The target is a DUF1893 domain-containing protein from Eubacteriales.

Target sequence: MDLLEQAKKALEAEGVTFAAVSSCGEKKTSQKKGIAPMMEILAECPDFLQGAAVADQVIGKAAAFLLRKGGAKYLYAKIISEHALETLQNSGIAVSYGTKVPYIINRNKDGMCPMEQTVLSVTDVEEAYGKLQEKLRELSGRN

Starting nanobody, numbered sequentially along the chain: DVQLVESGGGLVQPGGSLRLSCAASESIAGIKALAWYRQGPGEQRELVAVIFSSGKTIYADSVKGRFTISRDNAKNMVYLLMSNLRPEDTAVYYCNRLEAEPWGQGTQVTVSS

A model of the two together, with the target as the first chain:
């Protein structure tokens, strides 16, 4: 079973929102929502995503930047935004998905996800990462 | 579970118009988001348009300016008005609550000269 199929299989488990399989076959899974799983990996084990396969329930532009920063090679997203697809274009990441959407919708189902909005006009990976770190601190009350 | 039944598809020439209808089995007034999706031959499914209970709408870039989604809560109807149709709009169109499964039968739209 190749790395991406392993990640997709791990995503099938109840409550799992994120699964990654490193180039060496090590697995990481999470039930946390949004960009939290990848932000934690990038902070705690920055090399883990290099050459990795990732499967995720929902990939927006913010998550796409994190995949590029981590050096991932394969992605499956059950739902992917058009902004994420654009961000991953020419990145060297092989992308597959179930459903394409214009942008990631917020939990209240009345507008855009805050993280999608935060990076909507960003093109630089390091700028995006910094803005996402700042936005997460803001939401946690650590401005 | 609310059932949503699509109708109004057909064969049209490029530049033509169609209005798709989606009839709900129950009240839609409390449903926060209703959507049209499409899947073309050999293609992955895509979200085409969303209408929220607030009246806000979202459109895929490929249809923006040509398609209009609307809802009539009193009649339990969702509509998709499609104008200036192109061959690439050929697809089965599905109406559903946002993020919901299962999918209905859909309605076929074919744009061909």
């Amino acid at each position: 079973m190749d790395l991406l199929e392993q990640a997709k299989k791990a995503l099938e488990a109840e409550g799992v929102t994120f699964a990654a399989v490193s180039s060496c076959g090590e697995k990481k899974t999470s039930q946390k929502k949004g960009i939290a799983p990848m932000m934690e990996i990038l902070a705690e084990c920055p090399d883990f995503l290099q050459g990795a396969a990732v499967a995720d329930q929902v990939i927006g532009k913010a998550a796409a930047f994190l995949l590029r920063k981590g050096g991932a090679k394969y992605l499956y997203a059950k739902i992917i935004s058009e902004h994420a697809l654009e961000t991953l274009q020419n990145s060297g990441i092989a992308v597959s998905y179930g459903t394409k959407v214009p942008y990631i919708i917020n939990r209240n189902k009345d507008g855009m996800c805050p993280m999608e909005q935060t990076v909507l006009s960003v093109t630089d990976v390091e700028e995006a990462y910094g803005k996402l770190q700042e936005k997460l601190r803001e939401l946690s009350g650590r401005n | 579970d609310v059932q949503l039944v699509e109708s109004g598809g057909g064969l049209v020439q490029p530049g033509g118009s169609l209005r798709l209808s989606c009839a709900a089995s129950e009240s839609i007034a409390g449903i926060k988001a209703l959507a049209w999706y499409r899947q073309g031959p050999g293609e992955q499914r895509e979200l085409v348009a969303v209408i929220f209970s607030s009246g806000k709408t979202i459109y895929a870039d490929s249809v923006k300016g040509r398609f209009t989604i609307s809802r009539d809560n009193a009649k339990n109807m969702v509509y998709l008005l499609m104008s200036n149709l192109r061959p690439e709009d050929t697809a089965v169109y599905y109406c559903n609550r946002l993020e919901a499964e299962p999918w209905g039968q859909g309605t076929q739209v074919t744009v061909s000269s």

All structures and outcomes here are computed rather than measured, with each effect inferred by comparing predicted interfaces.

## Design 1: K56F

With K56F, the binder is predicted to bind the target far less avidly. The binder's K56, in CDR2, only grazes the target's D110, yet with phenylalanine there the complex has no reliable pose. A flexible, positive side chain may suit this acidic neighbor better than a rigid, greasy ring. The starting design remains the current lead.

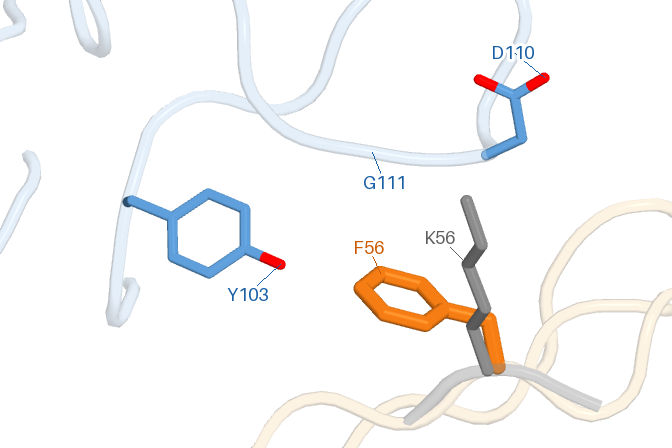
K56F overlaid on the earlier pose near target Y103, D110 and G111, with the old side chain gray, the new one orange and target residues blue. Throughout, dashed lines are the polar contacts of just the one model drawn; the text goes by what most predictions agree on, which may be fewer bonds.

## Design 2: K56H

Against the current lead, the K56H variant loses heavily on predicted affinity. Histidine is more polar than phenylalanine, but it is shorter than lysine and mostly uncharged, and again no dependable pose emerges. Polarity alone seems a poor substitute for lysine near the target's D110, and the mutation is dropped.

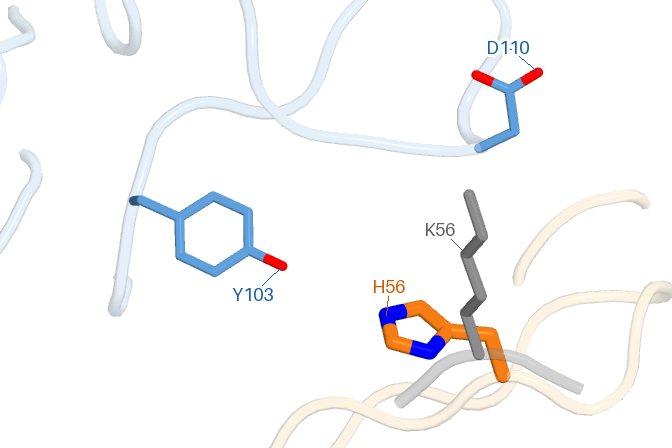
K56H beside target Y103 and D110.

## Design 3: F52Y and I58A

For F52Y with I58A, the predicted binding outlook is negative. In the current lead, these CDR2 residues cover adjoining parts of a target loop: F52 rests against I105, K109 and D110, and I58 against P102, Y103 and I105. The variant cannot be placed with confidence. Alanine gives up hydrophobic surface and tyrosine adds a hydroxyl that needs room, so either could be responsible. Neither is kept.

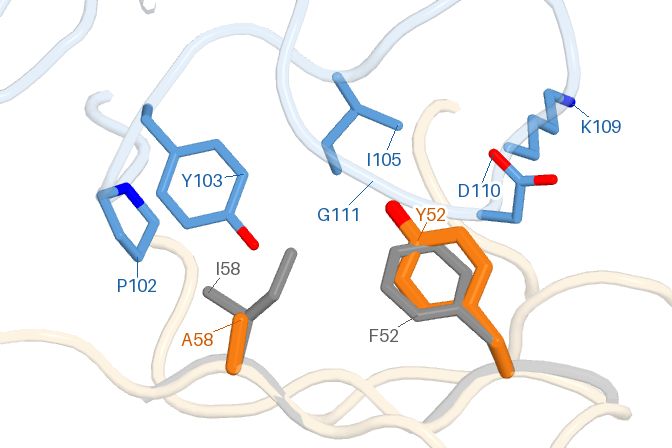
F52Y and I58A overlaid on the earlier pose, with target P102, Y103, I105, K109 and D110.

## Design 4: A33E

Introducing A33E is expected to lower binding sharply. The binder's A33, in CDR1, just brushes the target's K109, so a glutamate might seem well placed for a salt bridge. Instead, the pose becomes uncertain. Perhaps the site has too little room for a longer, charged side chain. Alanine stays.

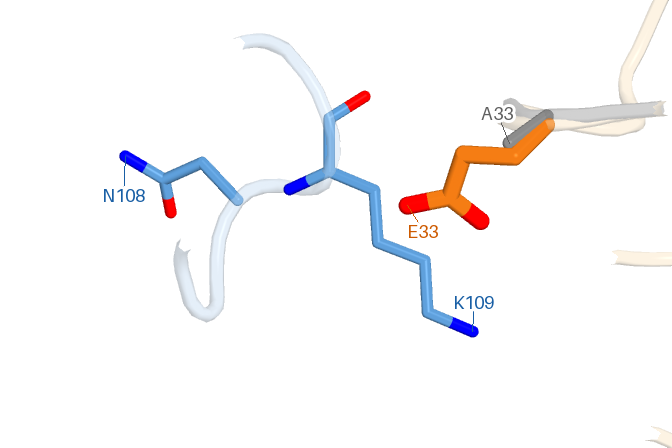
A33E overlaid on the earlier pose near target N108 and K109.

## Design 5: K56Y and L98I

With K56Y and L98I, the binder is predicted to hold the target much more weakly. Tyrosine puts another ring in place of the lysine near the target's D110, while isoleucine shifts the branch point of a CDR3 side chain that leans on the target's I105. No convincing pose results. The loss resembles the earlier ones at position 56, though L98I may contribute, and both are discarded.

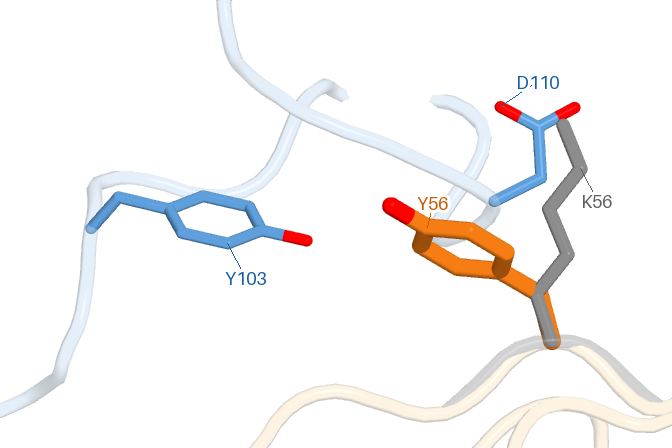
K56Y overlaid on the earlier pose near target Y103 and D110.

## Design 6: K32Y, F52N and Y59W

The variant carrying K32Y, F52N and Y59W falls far behind the current lead in predicted affinity. Before mutation, the binder's K32 in CDR1 skims target N108 and K109, and its Y59 in CDR2 skims target P102. F52 is more firmly engaged, so trading its ring for a small polar amide is a plausible cause. With no trustworthy pose, however, the effects cannot be separated. The current lead stands.

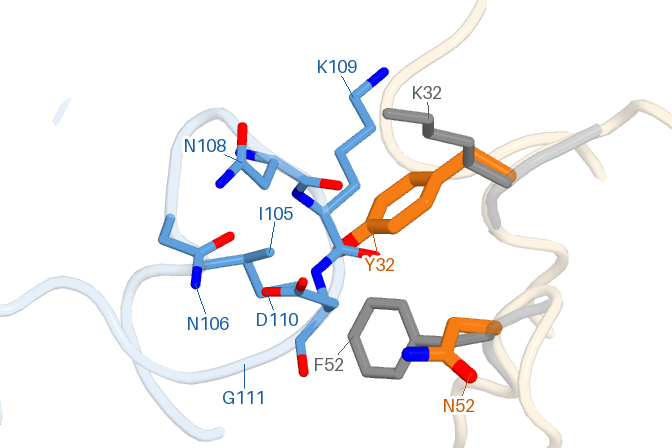
K32Y and F52N overlaid on the earlier pose, with target I105, N108, K109 and D110.

## Design 7: I58L and E99D

For I58L with E99D, the predicted binding outlook is positive. Leucine preserves the hydrophobic contacts with target P102, Y103 and I105. In CDR3, the binder's E99 only grazed target K109, whereas the shorter D99 settles against I79 on a target strand. That new contact may help, as may the shape of leucine, but neither mutation is tested alone. Both enter the current lead.

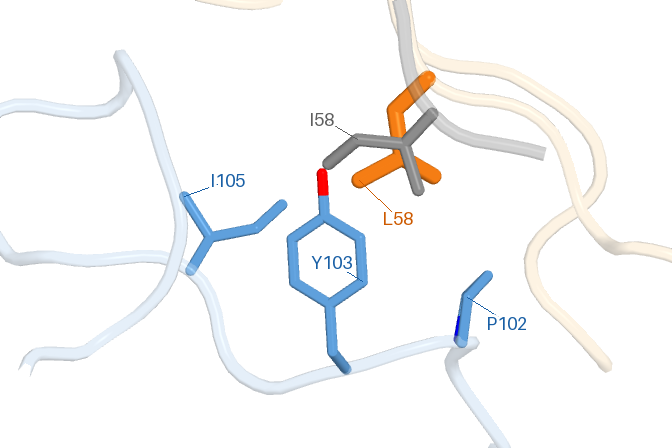
I58L beside target P102, Y103 and I105.

## Design 8: L58G

Introducing L58G is predicted to weaken binding greatly. Glycine removes the entire side chain that covers target P102, Y103 and I105, and it makes the backbone more flexible. The complex loses its well-defined pose. Together with the design containing I58A, this suggests that position 58 needs hydrophobic bulk. Leucine is retained.

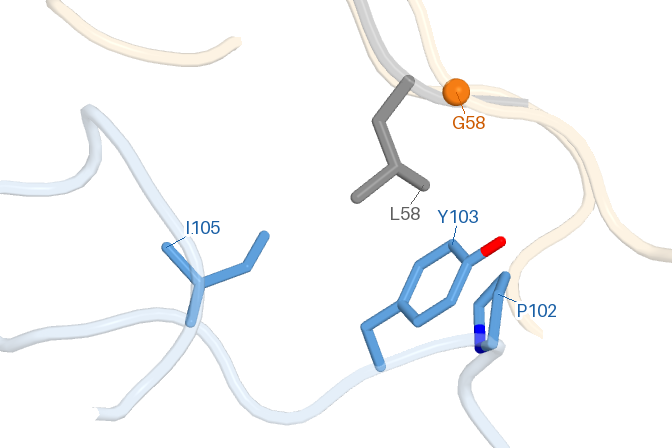
L58G beside target P102, Y103 and I105.

## Design 9: Y59F

With Y59F, the binder may well bind the target more avidly, according to the prediction. The mutation removes only a hydroxyl, and both rings make the same glancing contact with the target's P102, so the contacts do not explain the gain. F59 joins the current lead.

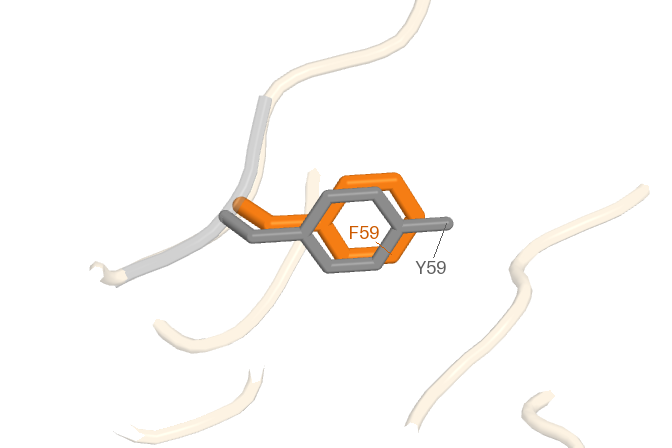
Y59F, with no target residue close enough to be drawn.

## Design 10: F59Y and L98R

Against the current lead, the variant with F59Y and L98R loses by a wide margin on predicted affinity. The binder's L98 lies against target I105 and K109, and the variant has no reliable pose. Because F59Y simply restores the tyrosine of design 7, which does dock, suspicion falls on L98R. Arginine would bring positive charge to a hydrophobic side chain and a lysine on the target. Neither mutation is carried forward.

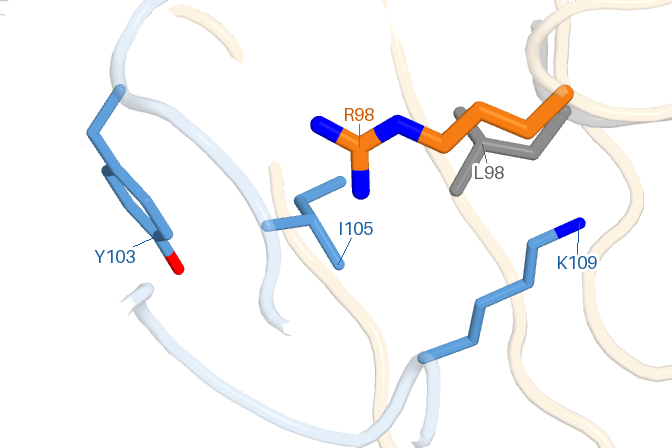
L98R overlaid on the earlier pose near target Y103, I105 and K109.

## Design 11: L58M, F59Y and E101W

For L58M, F59Y and E101W together, the predicted binding outlook is favorable. Methionine, flexible and hydrophobic, still covers target P102, Y103 and I105, and Y59 still grazes P102. In CDR3, W101 gives up the salt bridge from the binder's E101 to target K78 and finds no lasting partner.

Other contacts disappear too: binder A33 with target K109, binder D99 with target I79, and a hydrogen bond from binder K56 to the backbone of target D110. The contacts therefore do not account for the improvement, and no single mutation can be credited. All three pass into the current lead.

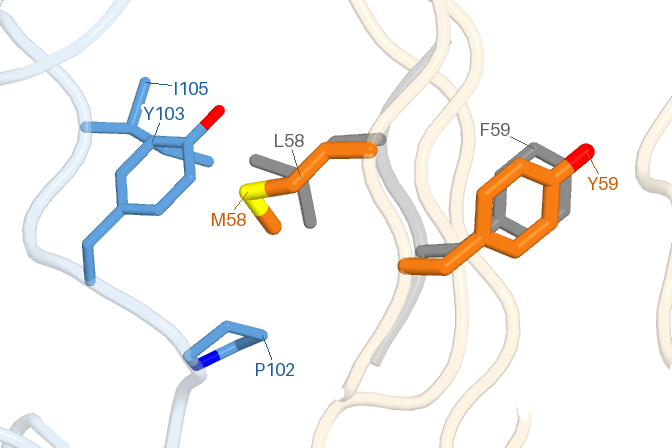
L58M and F59Y, with target P102, Y103 and I105.

## Design 12: V50L

Introducing V50L is expected to raise binding to the target. Valine at this CDR2 position scarcely reaches the target's I105, while the longer leucine sits against it. The extra carbon probably fills a gap between hydrophobic surfaces. L50 becomes part of the current lead.

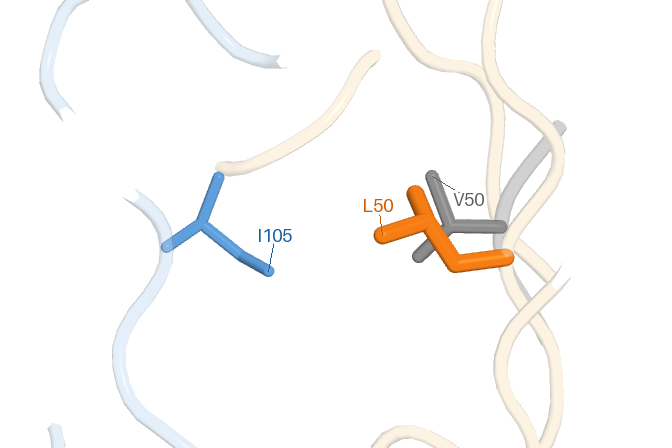
V50L beside target I105.

## Design 13: F52L and Y59N

With F52L and Y59N, the binder is predicted to bind far less avidly. Both CDR2 positions lose an aromatic ring, one lying across target I105, K109 and D110 and the other just touching target P102. The variant has no dependable pose. Leucine may be unable to replace the broad face of phenylalanine, but asparagine could also be at fault. Both are rejected.

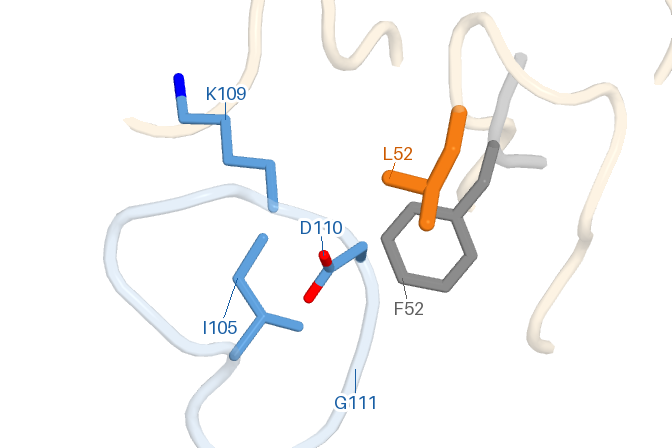
F52L beside target I105, K109, D110 and G111.

## Design 14: L98Y and W101E

Against the current lead, the variant with L98Y and W101E wins on predicted affinity. Y98 keeps the leucine's contact with target I105, though not the one with K109. Restoring the binder's E101 brings back its salt bridge to target K78. Elsewhere, binder D99 returns to target I79, while binder L50 eases away from I105. The recovered charge pair and the larger hydrophobic ring are both plausible contributors, and this variant becomes the current lead.

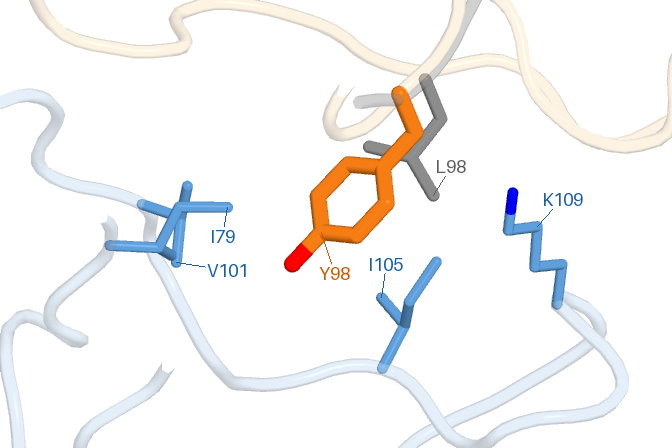
L98Y among target I79, V101, I105 and K109.

## Design 15: F52L and E101L

For F52L with E101L, the predicted binding outlook is strongly negative. L52 still meets target K109 and D110 but no longer reaches I105, and L101 forfeits the salt bridge to target K78 without gaining a stable contact. Design 11 improves despite losing that bridge, which hints that F52L matters more here, although the comparison is indirect. The current lead is unchanged.

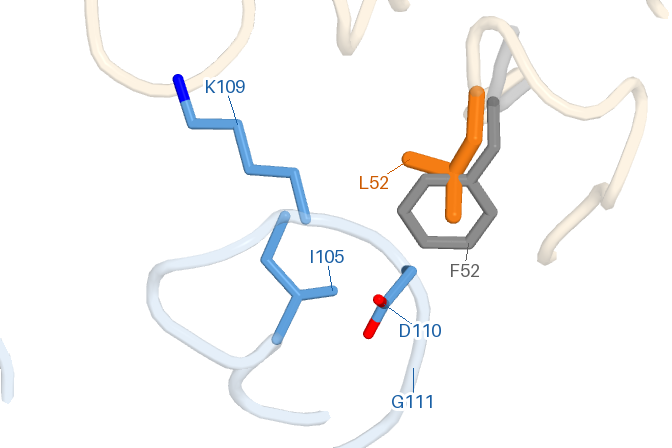
F52L shown with target I105, K109, D110 and G111.

## Design 16: F52L and Y59D

Introducing F52L and Y59D is predicted to lower binding substantially. Again L52 keeps target K109 and D110 but misses I105, while D59 grazes target P102 much as tyrosine does. Binder A33 gains contact with target K109, and binder Y98 forms a hydrogen bond to the backbone of target Y103, but these evidently do not compensate. F52L recurs in large losses with different partners, which implicates it without isolating it. Neither mutation is kept.

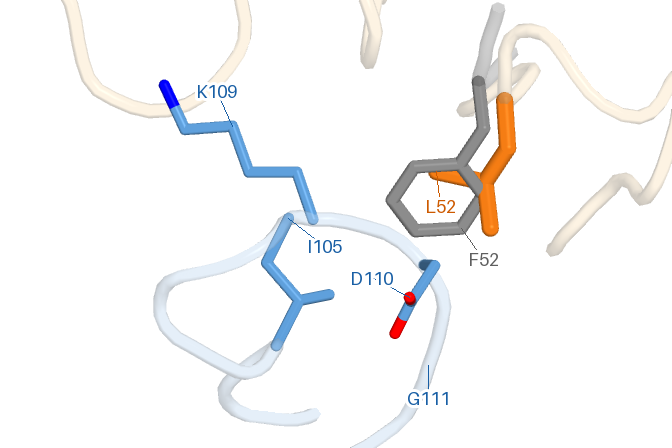
F52L next to target I105, K109, D110 and G111.

## Design 17: K56T, M58G and Y98N

With K56T, M58G and Y98N, the binder is expected to grip the target far more weakly. All three side chains shrink, removing the lysine that brushes target D110 and G111, the methionine over target P102 and Y103, and the ring against target I105. No reliable pose remains. Glycine at position 58 is damaging on its own in design 8, so it may be enough to explain this loss. The current lead stands.

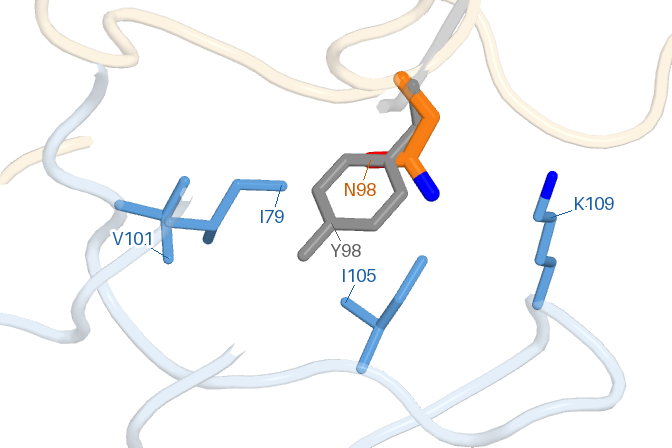
Y98N overlaid on the earlier pose near target I79, V101, I105 and K109.

## What this target wants from a binder

The best overall is design 14, which differs from the start by V50L, I58M, L98Y and E99D. Its predicted binding is far better than that of the starting nanobody, and its interface is modelled with confidence.

Final sequence: DVQLVESGGGLVQPGGSLRLSCAASESIAGIKALAWYRQGPGEQRELVALIFSSGKTMYADSVKGRFTISRDNAKNMVYLLMSNLRPEDTAVYYCNRYDAEPWGQGTQVTVSS

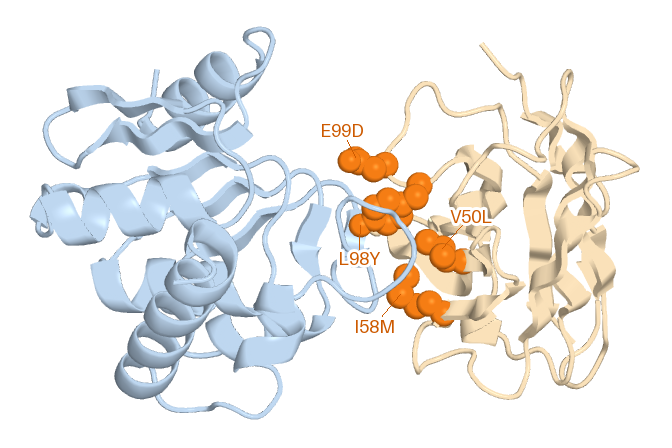
The final complex, with the target pale blue, the binder pale orange and the side chains that differ from the start as orange spheres.

The binder's framework supplies a base that is present in both the starting and final designs. Its Q44 hydrogen-bonds to the backbone of target Y97, and its Y37 and R45 engage target T99. Binder R45 and L47 form backbone hydrogen bonds with target K100, to which binder E46 adds a salt bridge, and L47 also covers target V101 and P102. These positions are never mutated, so their tolerance is unknown.

On the target loop spanning P102, Y103 and I105, the predictions favor substantial hydrophobic side chains: phenylalanine at binder position 52, leucine or methionine at 58, leucine at 50, and leucine or tyrosine at 98. They also favor keeping the binder's K56 near target D110 and a small residue at 33, although both look peripheral. Binder position 59 accepts tyrosine or phenylalanine. In CDR3, the best design places D99 against target I79 and pairs E101 with target K78, though neither contact appears indispensable.

The predictions argue against rings at binder position 56, glutamate at 33, glycine at 58 and arginine at 98. Replacing F52, or putting alanine at 58 or asparagine at 98, also looks unfavorable, though those mutations appear only in combination with others.